Editing a minibinder against a Bacteroidota murein L,D-transpeptidase catalytic domain-containing protein

Target sequence: MIASGAYNSKIAFFIDMRIKSGKNRFFVYDLENSTILDEGLVANGSGSETGIKGELKFSNEPNSKCTSLGRYAIGKSYRGIFGKAYVLKGLDQTNNNAIKRMIVLHSYSAVPENEQDYYIALSHGCPMVSEVFFKRLEKIIDNSKSNIILNIYY

Starting binder, 90 residues: QPYRFTEKGKRLIVALLRAYGFSEDEAREVVDILKERAPGKDIDEVEDPLRFYIHVALEEGEENGENRKSLTMADLERVIDEVVARLRAQ

Predicted complex (target, then binder):
């Protein structure tokens, strides 16, 4: 795999974990024009909740139920037992257990489409988005000739 | 909750593996291996990891330039290992 041609150079996805889960923190970013094309809500892992307001923790450990920070290559879709999902392949030391942990990008009906003043549903480590937002992401991912990078940062 | 494969659940796993090109005898052997190596697990605990790791194995084949729609026996052995490891970690 040639690094310069391995990933989409025009579009990337970003999740800013310092933004509260009830506010848009998943961004579809136009790398060429430096603009946000789309945004939405995304759940974090339940293990990432510390019980201290405004504070999250992260882990790559199996069964931690934590979100793992770092870059992911968004793979091809597959049909899991709960519907369509995209495999996330970790590219950094902080998330290199993603395949062993079965980390996927998927939708979940309890994730609202619109922002709210309180936190949203929790996952077991997978980034979960609303069904409507997922349909928009599917279109972008499926039309890309190369893998799109998802960067989860704090 | 049940910790064993039901006959209905075994048929579901066999049907899944048949869809990827394995014979019924091969698929039934995989069910027996999973039952032996991850005793007490039910069909729901096996199906999701099996679907996931089969897909990962197929994707890895495409990345290596292989043009195929089915797994080899070597691929299946690796899938079984990953599924068992996942089930034991739960």
């Amino acid at each position: 795999m040639i690094a310069s041609g391995a990933y989409n150079s025009k579009i990337a996805f970003f999740i800013d974990m310092r933004i509260k889960s009830g506010k848009n923190r998943f961004f579809v970013y136009d790398l060429e024009n430096s603009t946000i094309l789309d945004e939405g809500l995304v759940a974090n892992g339940s293990g990432s909740e510390t019980g201290i307001k405004g504070e999250l923790k992260f882990s790559n450990e199996p069964n931690s139920k934590c979100t793992s920070l770092g870059r992911y290559a968004i793979g091809k879709s597959y049909r899991g037992i709960f519907g369509k999902a995209y495999v996330l392949k970790g590219l950094d030391q902080t998330n290199n257990n993603a395949i062993k942990r079965m980390i996927v990008l998927h939708s979940y009906s309890a994730v609202p489409e619109n922002e709210q003043d309180y936190y949203i549903a929790l996952s077991h480590g997978c980034p979960m988005v609303s069904e409507v937002f997922f349909k928009r992401l599917e279109k972008i991912i499926d039309n890309s000739k190369s893998n799109i990078i998802l960067n989860i940062y704090y | 909750q049940p910790y064993r494969f039901t006959e209905k659940g075994k048929r579901l796993i066999v049907a899944l593996l048949r869809a990827y090109g394995f014979s019924e005898d091969e698929a039934r052997e995989v069910v027996d291996i999973l039952k032996e190596r991850a005793p007490g697990k039910d069909i729901d605990e096996v199906e999701d990891p099996l679907r996931f790791y089969i897909h990962v194995a197929l994707e890895e084949g495409e990345e290596n330039g292989e043009n195929r729609k089915s797994l080899t026996m070597a691929d299946l052995e690796r899938v079984i290992d990953e599924v068992v490891a996942r089930l034991r970690a739960q």

The site spans target strands carrying Lys76, Tyr78, Arg79 and Val87, a helical stretch from Ile99 to Arg101, and loops carrying Ile81, Met102 and Val104. The binder lays helix 3 across this surface, while helix 4 reaches target Met102 and Asn63. All structures and binding outcomes here are computed predictions, not laboratory measurements. Each design edits the template, meaning the best binder so far, and is compared with it.

1. True or false: with Asp48Asn, the binder no longer binds as well as the template. Prediction: false; it binds about as well. In helix 3, Asn48 rests against target Ile81 as Asp48 does, and binder Val56 gains contact with target Val87. The negative charge seems dispensable. The template stays.

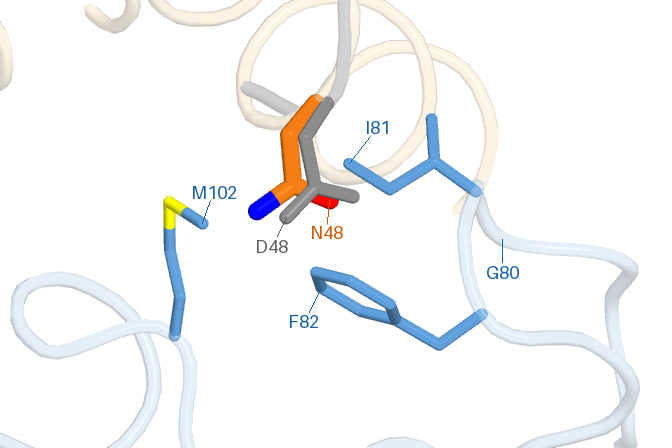
Asp48Asn beside target Gly80, Ile81, Phe82 and Met102, with the old side chain gray, the new one orange and target residues blue. Throughout, dashed lines are the polar contacts of just the one model drawn; a bond that most other predictions lack is treated as absent in the text.

2. Does the Asp48Leu variant show enhanced affinity over the template? Prediction: no, diminished. Asp48 touches target Ile81, but the leucine design cannot be placed reliably, so its contacts are unknown. A short polar side chain may suit this position despite its hydrophobic neighbour. Asp48 stays.

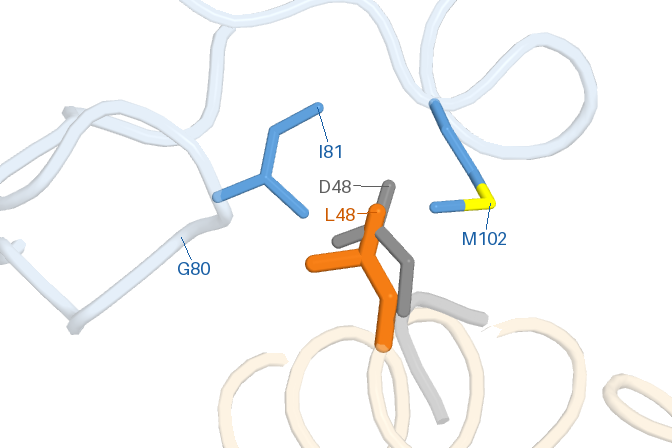
Asp48Leu with target Gly80, Ile81 and Met102.

3. Is this binder improved by His55Ala? Prediction: it appears so, by a large margin. In helix 3, His55 touches target Lys76 and Tyr78 and hydrogen-bonds to the Lys76 backbone; alanine keeps only Tyr78. Binder Val56 gains target Val87, binder Glu47 leaves target Ile81, and binder Arg51 trades its contact with target Gly80 and its bond to the Arg79 backbone for packing against Arg79. The smaller side chain plausibly lets the helix settle better on the strands. This design becomes the template.

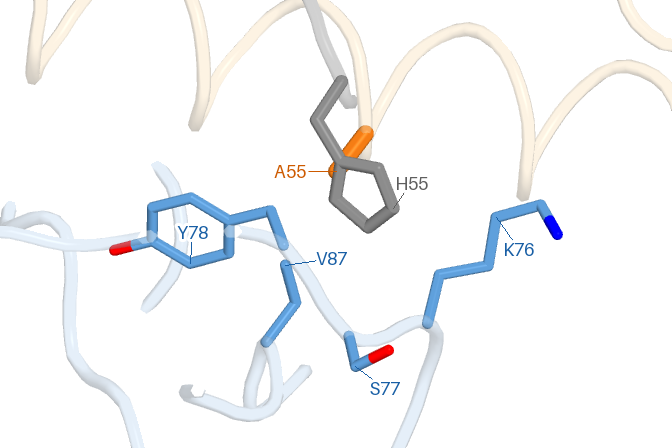
His55Ala with target Lys76, Ser77, Tyr78 and Val87.

4. Evaluate Ala19Asp: better binder, worse binder, or equivalent? Prediction: better binder. Neither residue at this helix 1 position makes lasting contact with the target, so the contacts do not explain the gain. The edit joins the template.

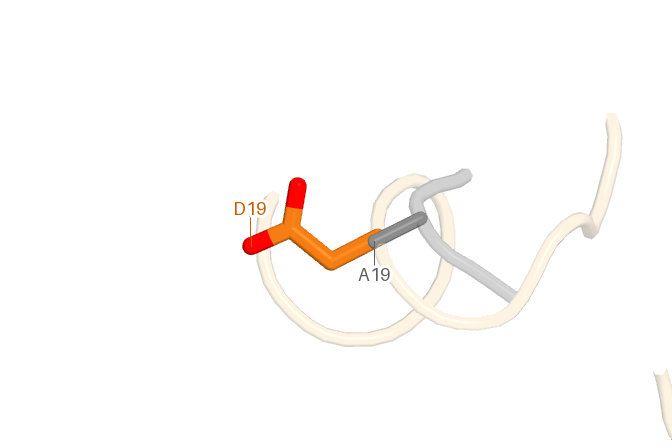
Ala19Asp, with no target residue near enough to draw.

5. True or false: with Leu58Glu, the binder no longer matches the template's binding. Prediction: false; it binds about as well. Both side chains lie against target Lys76 from helix 3. Glutamate could pair with lysine, but no salt bridge appears. The template keeps Leu58.

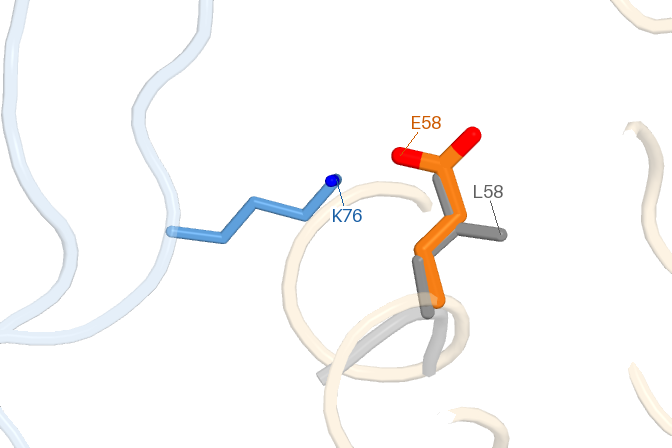
Leu58Glu with target Lys76.

6. Does the Arg86Val variant show enhanced affinity over the template? Prediction: no, greatly diminished. Arg86 reaches from helix 4 to target Met102, whereas valine makes no lasting contact, probably because it is too short. A new salt bridge between binder Glu77 and target Arg79 does not make up the loss. Arg86 stays.

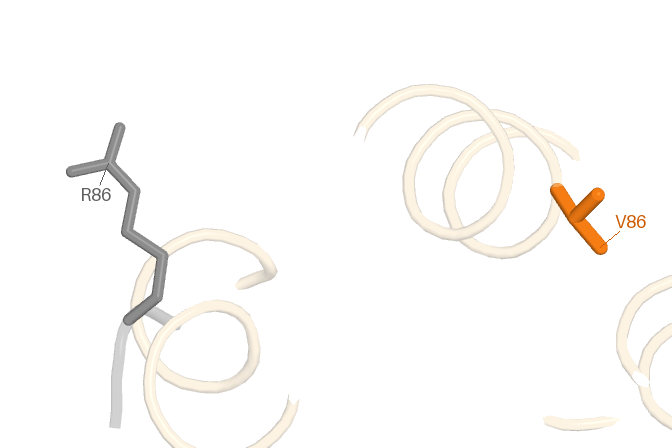
Arg86Val, with the old binder overlaid on the new pose and no target residue near enough to draw.

7. Is this binder improved by Ile33Ser with Ser70Thr? Prediction: it appears not; binding worsens. Position 33 in helix 2 and position 70 in a loop hold no target contact before or after. Elsewhere, binder Arg86 loses target Met102, binder Arg37 gains it, and binder Met73 meets target Ser77 and Tyr78. This suggests a shifted pose, which cannot be assigned to either edit alone. Both are dropped.

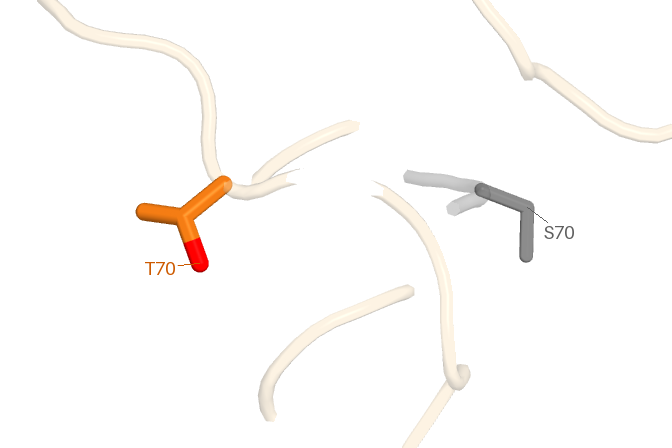
Ser70Thr, with the old binder overlaid on the new pose and no target residue within drawing range.

8. Evaluate Asp48Asn with Leu58Glu: better binder, worse binder, or equivalent? Prediction: equivalent. Position 48 still touches target Ile81, and position 58 target Lys76. Binder Glu47 gains a salt bridge with target Arg79, to no evident benefit. The edits are as neutral together as apart, and the template stays.

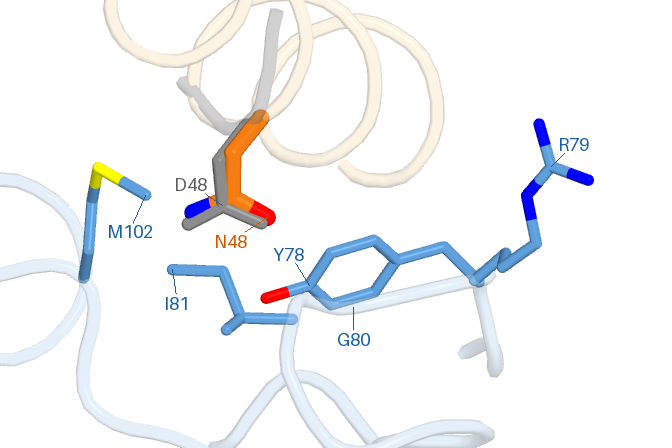
Asp48Asn with target Tyr78, Arg79, Gly80, Ile81 and Met102.

9. True or false: with Arg51Val and Phe52Met, the binder no longer binds as well as the template. Prediction: true; it binds far less well. In the template's helix 3, Arg51 lies against target Tyr78 and Arg79, and Phe52 nestles among target Tyr78, Val87, Ile99, Met102 and Val104. The edited binder finds no dependable placement. Lost packing is a likely cause, though the two edits' effects cannot be separated. Neither is kept.

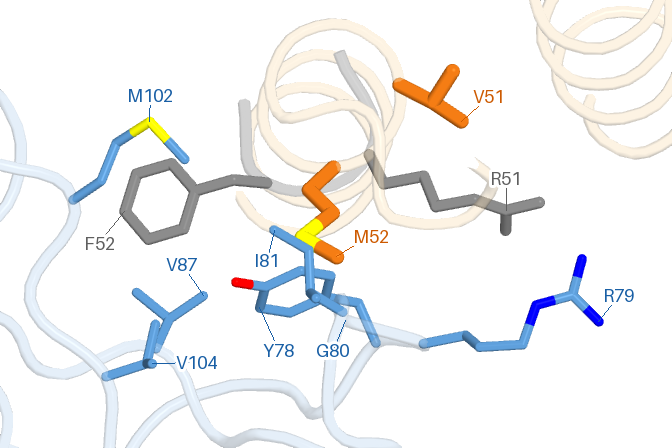
Arg51Val and Phe52Met, overlaid on the template's pose, with target residues including Tyr78, Arg79, Val87 and Met102.

10. Does the Phe52Ile variant show enhanced affinity over the template? Prediction: no, greatly diminished. Without the ring that occupies the hydrophobic patch around target Tyr78 and Met102, the binder's position becomes uncertain. Isoleucine is also hydrophobic, so size and flat shape probably matter too. Phe52 stays.

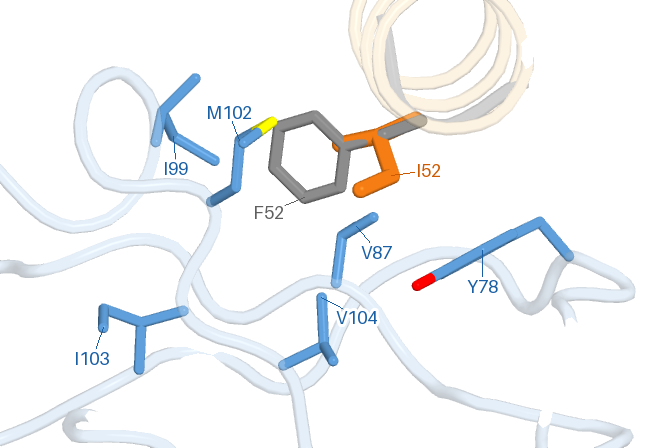
Phe52Ile with target Tyr78, Val87, Ile99, Met102 and Val104.

11. Is this binder improved by Asp48Glu, Phe52Met and Ala89Pro? Prediction: it appears not; binding worsens. The longer Glu48 keeps target Ile81, adds Tyr78 and Gly80, and hydrogen-bonds to Tyr78 and the Ile81 backbone. Met52 keeps target Tyr78, Val87 and Met102 but loses Ile99 and Val104. In helix 4, Pro89 loses alanine's backbone hydrogen bond to target Asn63. The losses seem to outweigh the gains, but no single edit can be blamed. All are dropped.

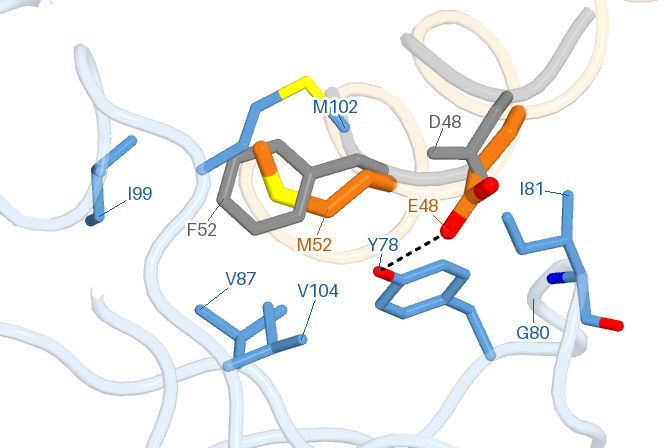
Asp48Glu and Phe52Met with target residues including Tyr78, Ile81, Val87 and Met102.

12. Evaluate Arg51Lys: better binder, worse binder, or equivalent? Prediction: equivalent. Arginine rests on target Tyr78 and Arg79, close to the latter's like charge. Lysine keeps Tyr78 and instead hydrogen-bonds to the Arg79 backbone. Either long, basic side chain seems to serve. The template keeps Arg51.

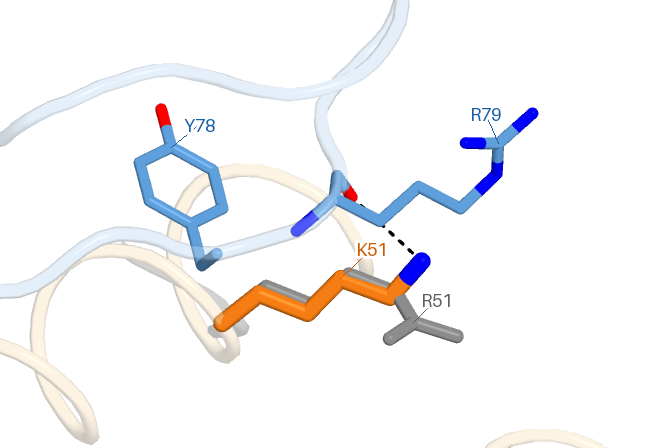
Arg51Lys with target Tyr78 and Arg79.

13. True or false: with Phe52Val, the binder falls short of the template. Prediction: true; it binds far less well. Valine retains target Tyr78 and Met102 but loses Val87, Ile99 and Val104. Like isoleucine, this branched side chain appears unable to fill the space the ring occupies. Phe52 stays.

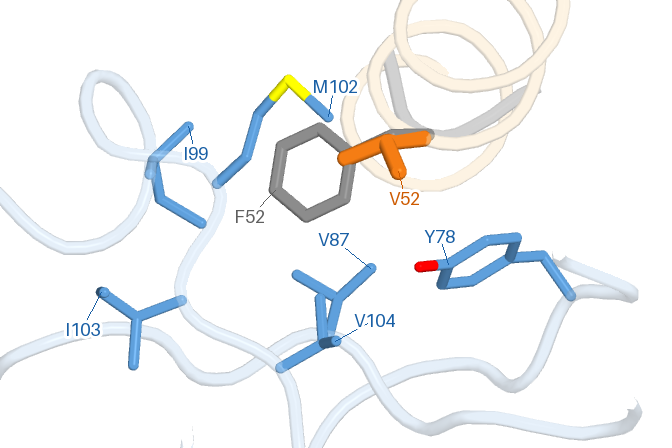
Phe52Val with target Tyr78, Val87, Ile99, Met102 and Val104.

14. Does the variant with Pro49Ala and Gly61Ala show enhanced affinity over the template? Prediction: yes, enhanced. Ala49 touches target Met102 as proline does, and position 61 has no lasting target contact either way. Alanine generally favors helices, so helix 3, which carries both edits, may be steadier, though neither edit is tested alone. Both join the template.

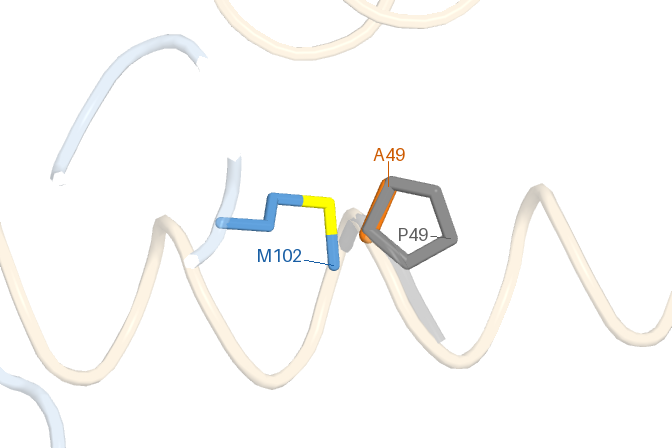
Pro49Ala with target Met102.

15. Is this binder improved by Leu12Ala, Lys35Arg and Val83Ala? Prediction: it appears so. These positions, in helices 1, 2 and 4 respectively, make no persistent target contact before or after. The contacts leave the gain unexplained, and credit belongs to the group. All three join the template.

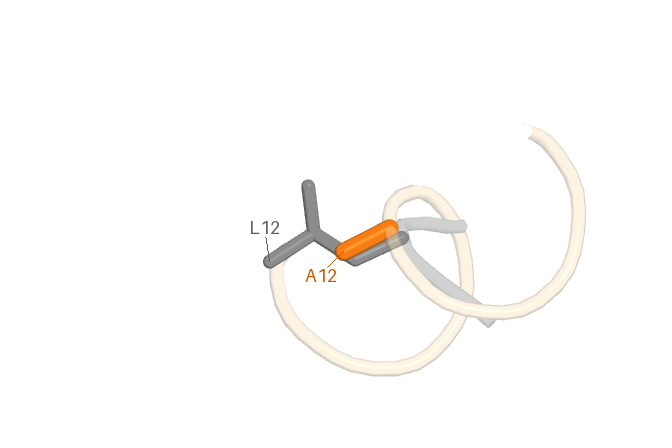
Leu12Ala, with no target residue near enough to draw.

16. Evaluate Glu59Leu: better binder, worse binder, or equivalent? Prediction: worse binder. In helix 3, Glu59 lies against target Lys76 and hydrogen-bonds to its backbone and to target Asn147. Leucine touches only target Gly75, and binder Leu58 also loses Lys76. A hydrocarbon side chain cannot form those bonds, which probably explains the decline. Glu59 stays.

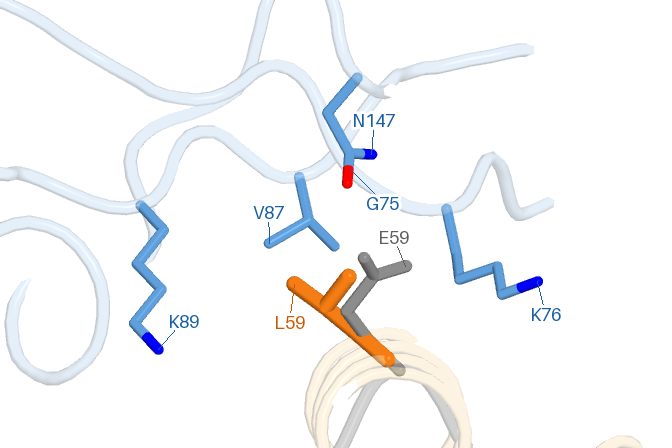
Glu59Leu with target Gly75, Lys76, Val87, Lys89 and Asn147.

The best binder overall is design 15, which carries Leu12Ala, Ala19Asp, Lys35Arg, Pro49Ala, His55Ala, Gly61Ala and Val83Ala. It is predicted to bind far better than the starting binder, and its interface is modelled with confidence.

Final sequence: QPYRFTEKGKRAIVALLRDYGFSEDEAREVVDILRERAPGKDIDEVEDALRFYIAVALEEAEENGENRKSLTMADLERVIDEAVARLRAQ

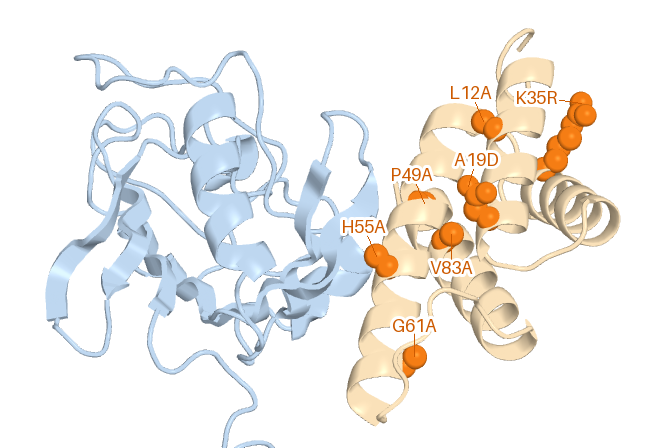
The whole final complex, with the target pale blue, the binder pale orange and side chains that differ from the start as orange spheres.

The predictions favor an interface carried by binder helix 3, with phenylalanine at 52 filling the patch formed by target Tyr78, Val87, Ile99, Met102 and Val104. Beside it, binder Tyr53 hydrogen-bonds to the backbone of target Ile99 and Lys100, and binder Val56 covers target Val87 and Ile99. Binder Glu62 and Glu63 form salt bridges with target Lys76 and Lys89, respectively. These four supporting positions are untested by edits.

Elsewhere on the binder, the predictions favor a small alanine at 55, a hydrogen-bonding glutamate at 59, and a long arginine at 86 that reaches target Arg101 and Met102. Position 48 accepts aspartate or asparagine, 51 arginine or lysine, and 58 leucine or glutamate. Alanines at 49 and 61 help as a pair, and edits away from the interface can move predicted binding either way. The choices to avoid are isoleucine or valine at 52, the bulkier histidine at 55, leucine at 48 or 59, and valine at 86.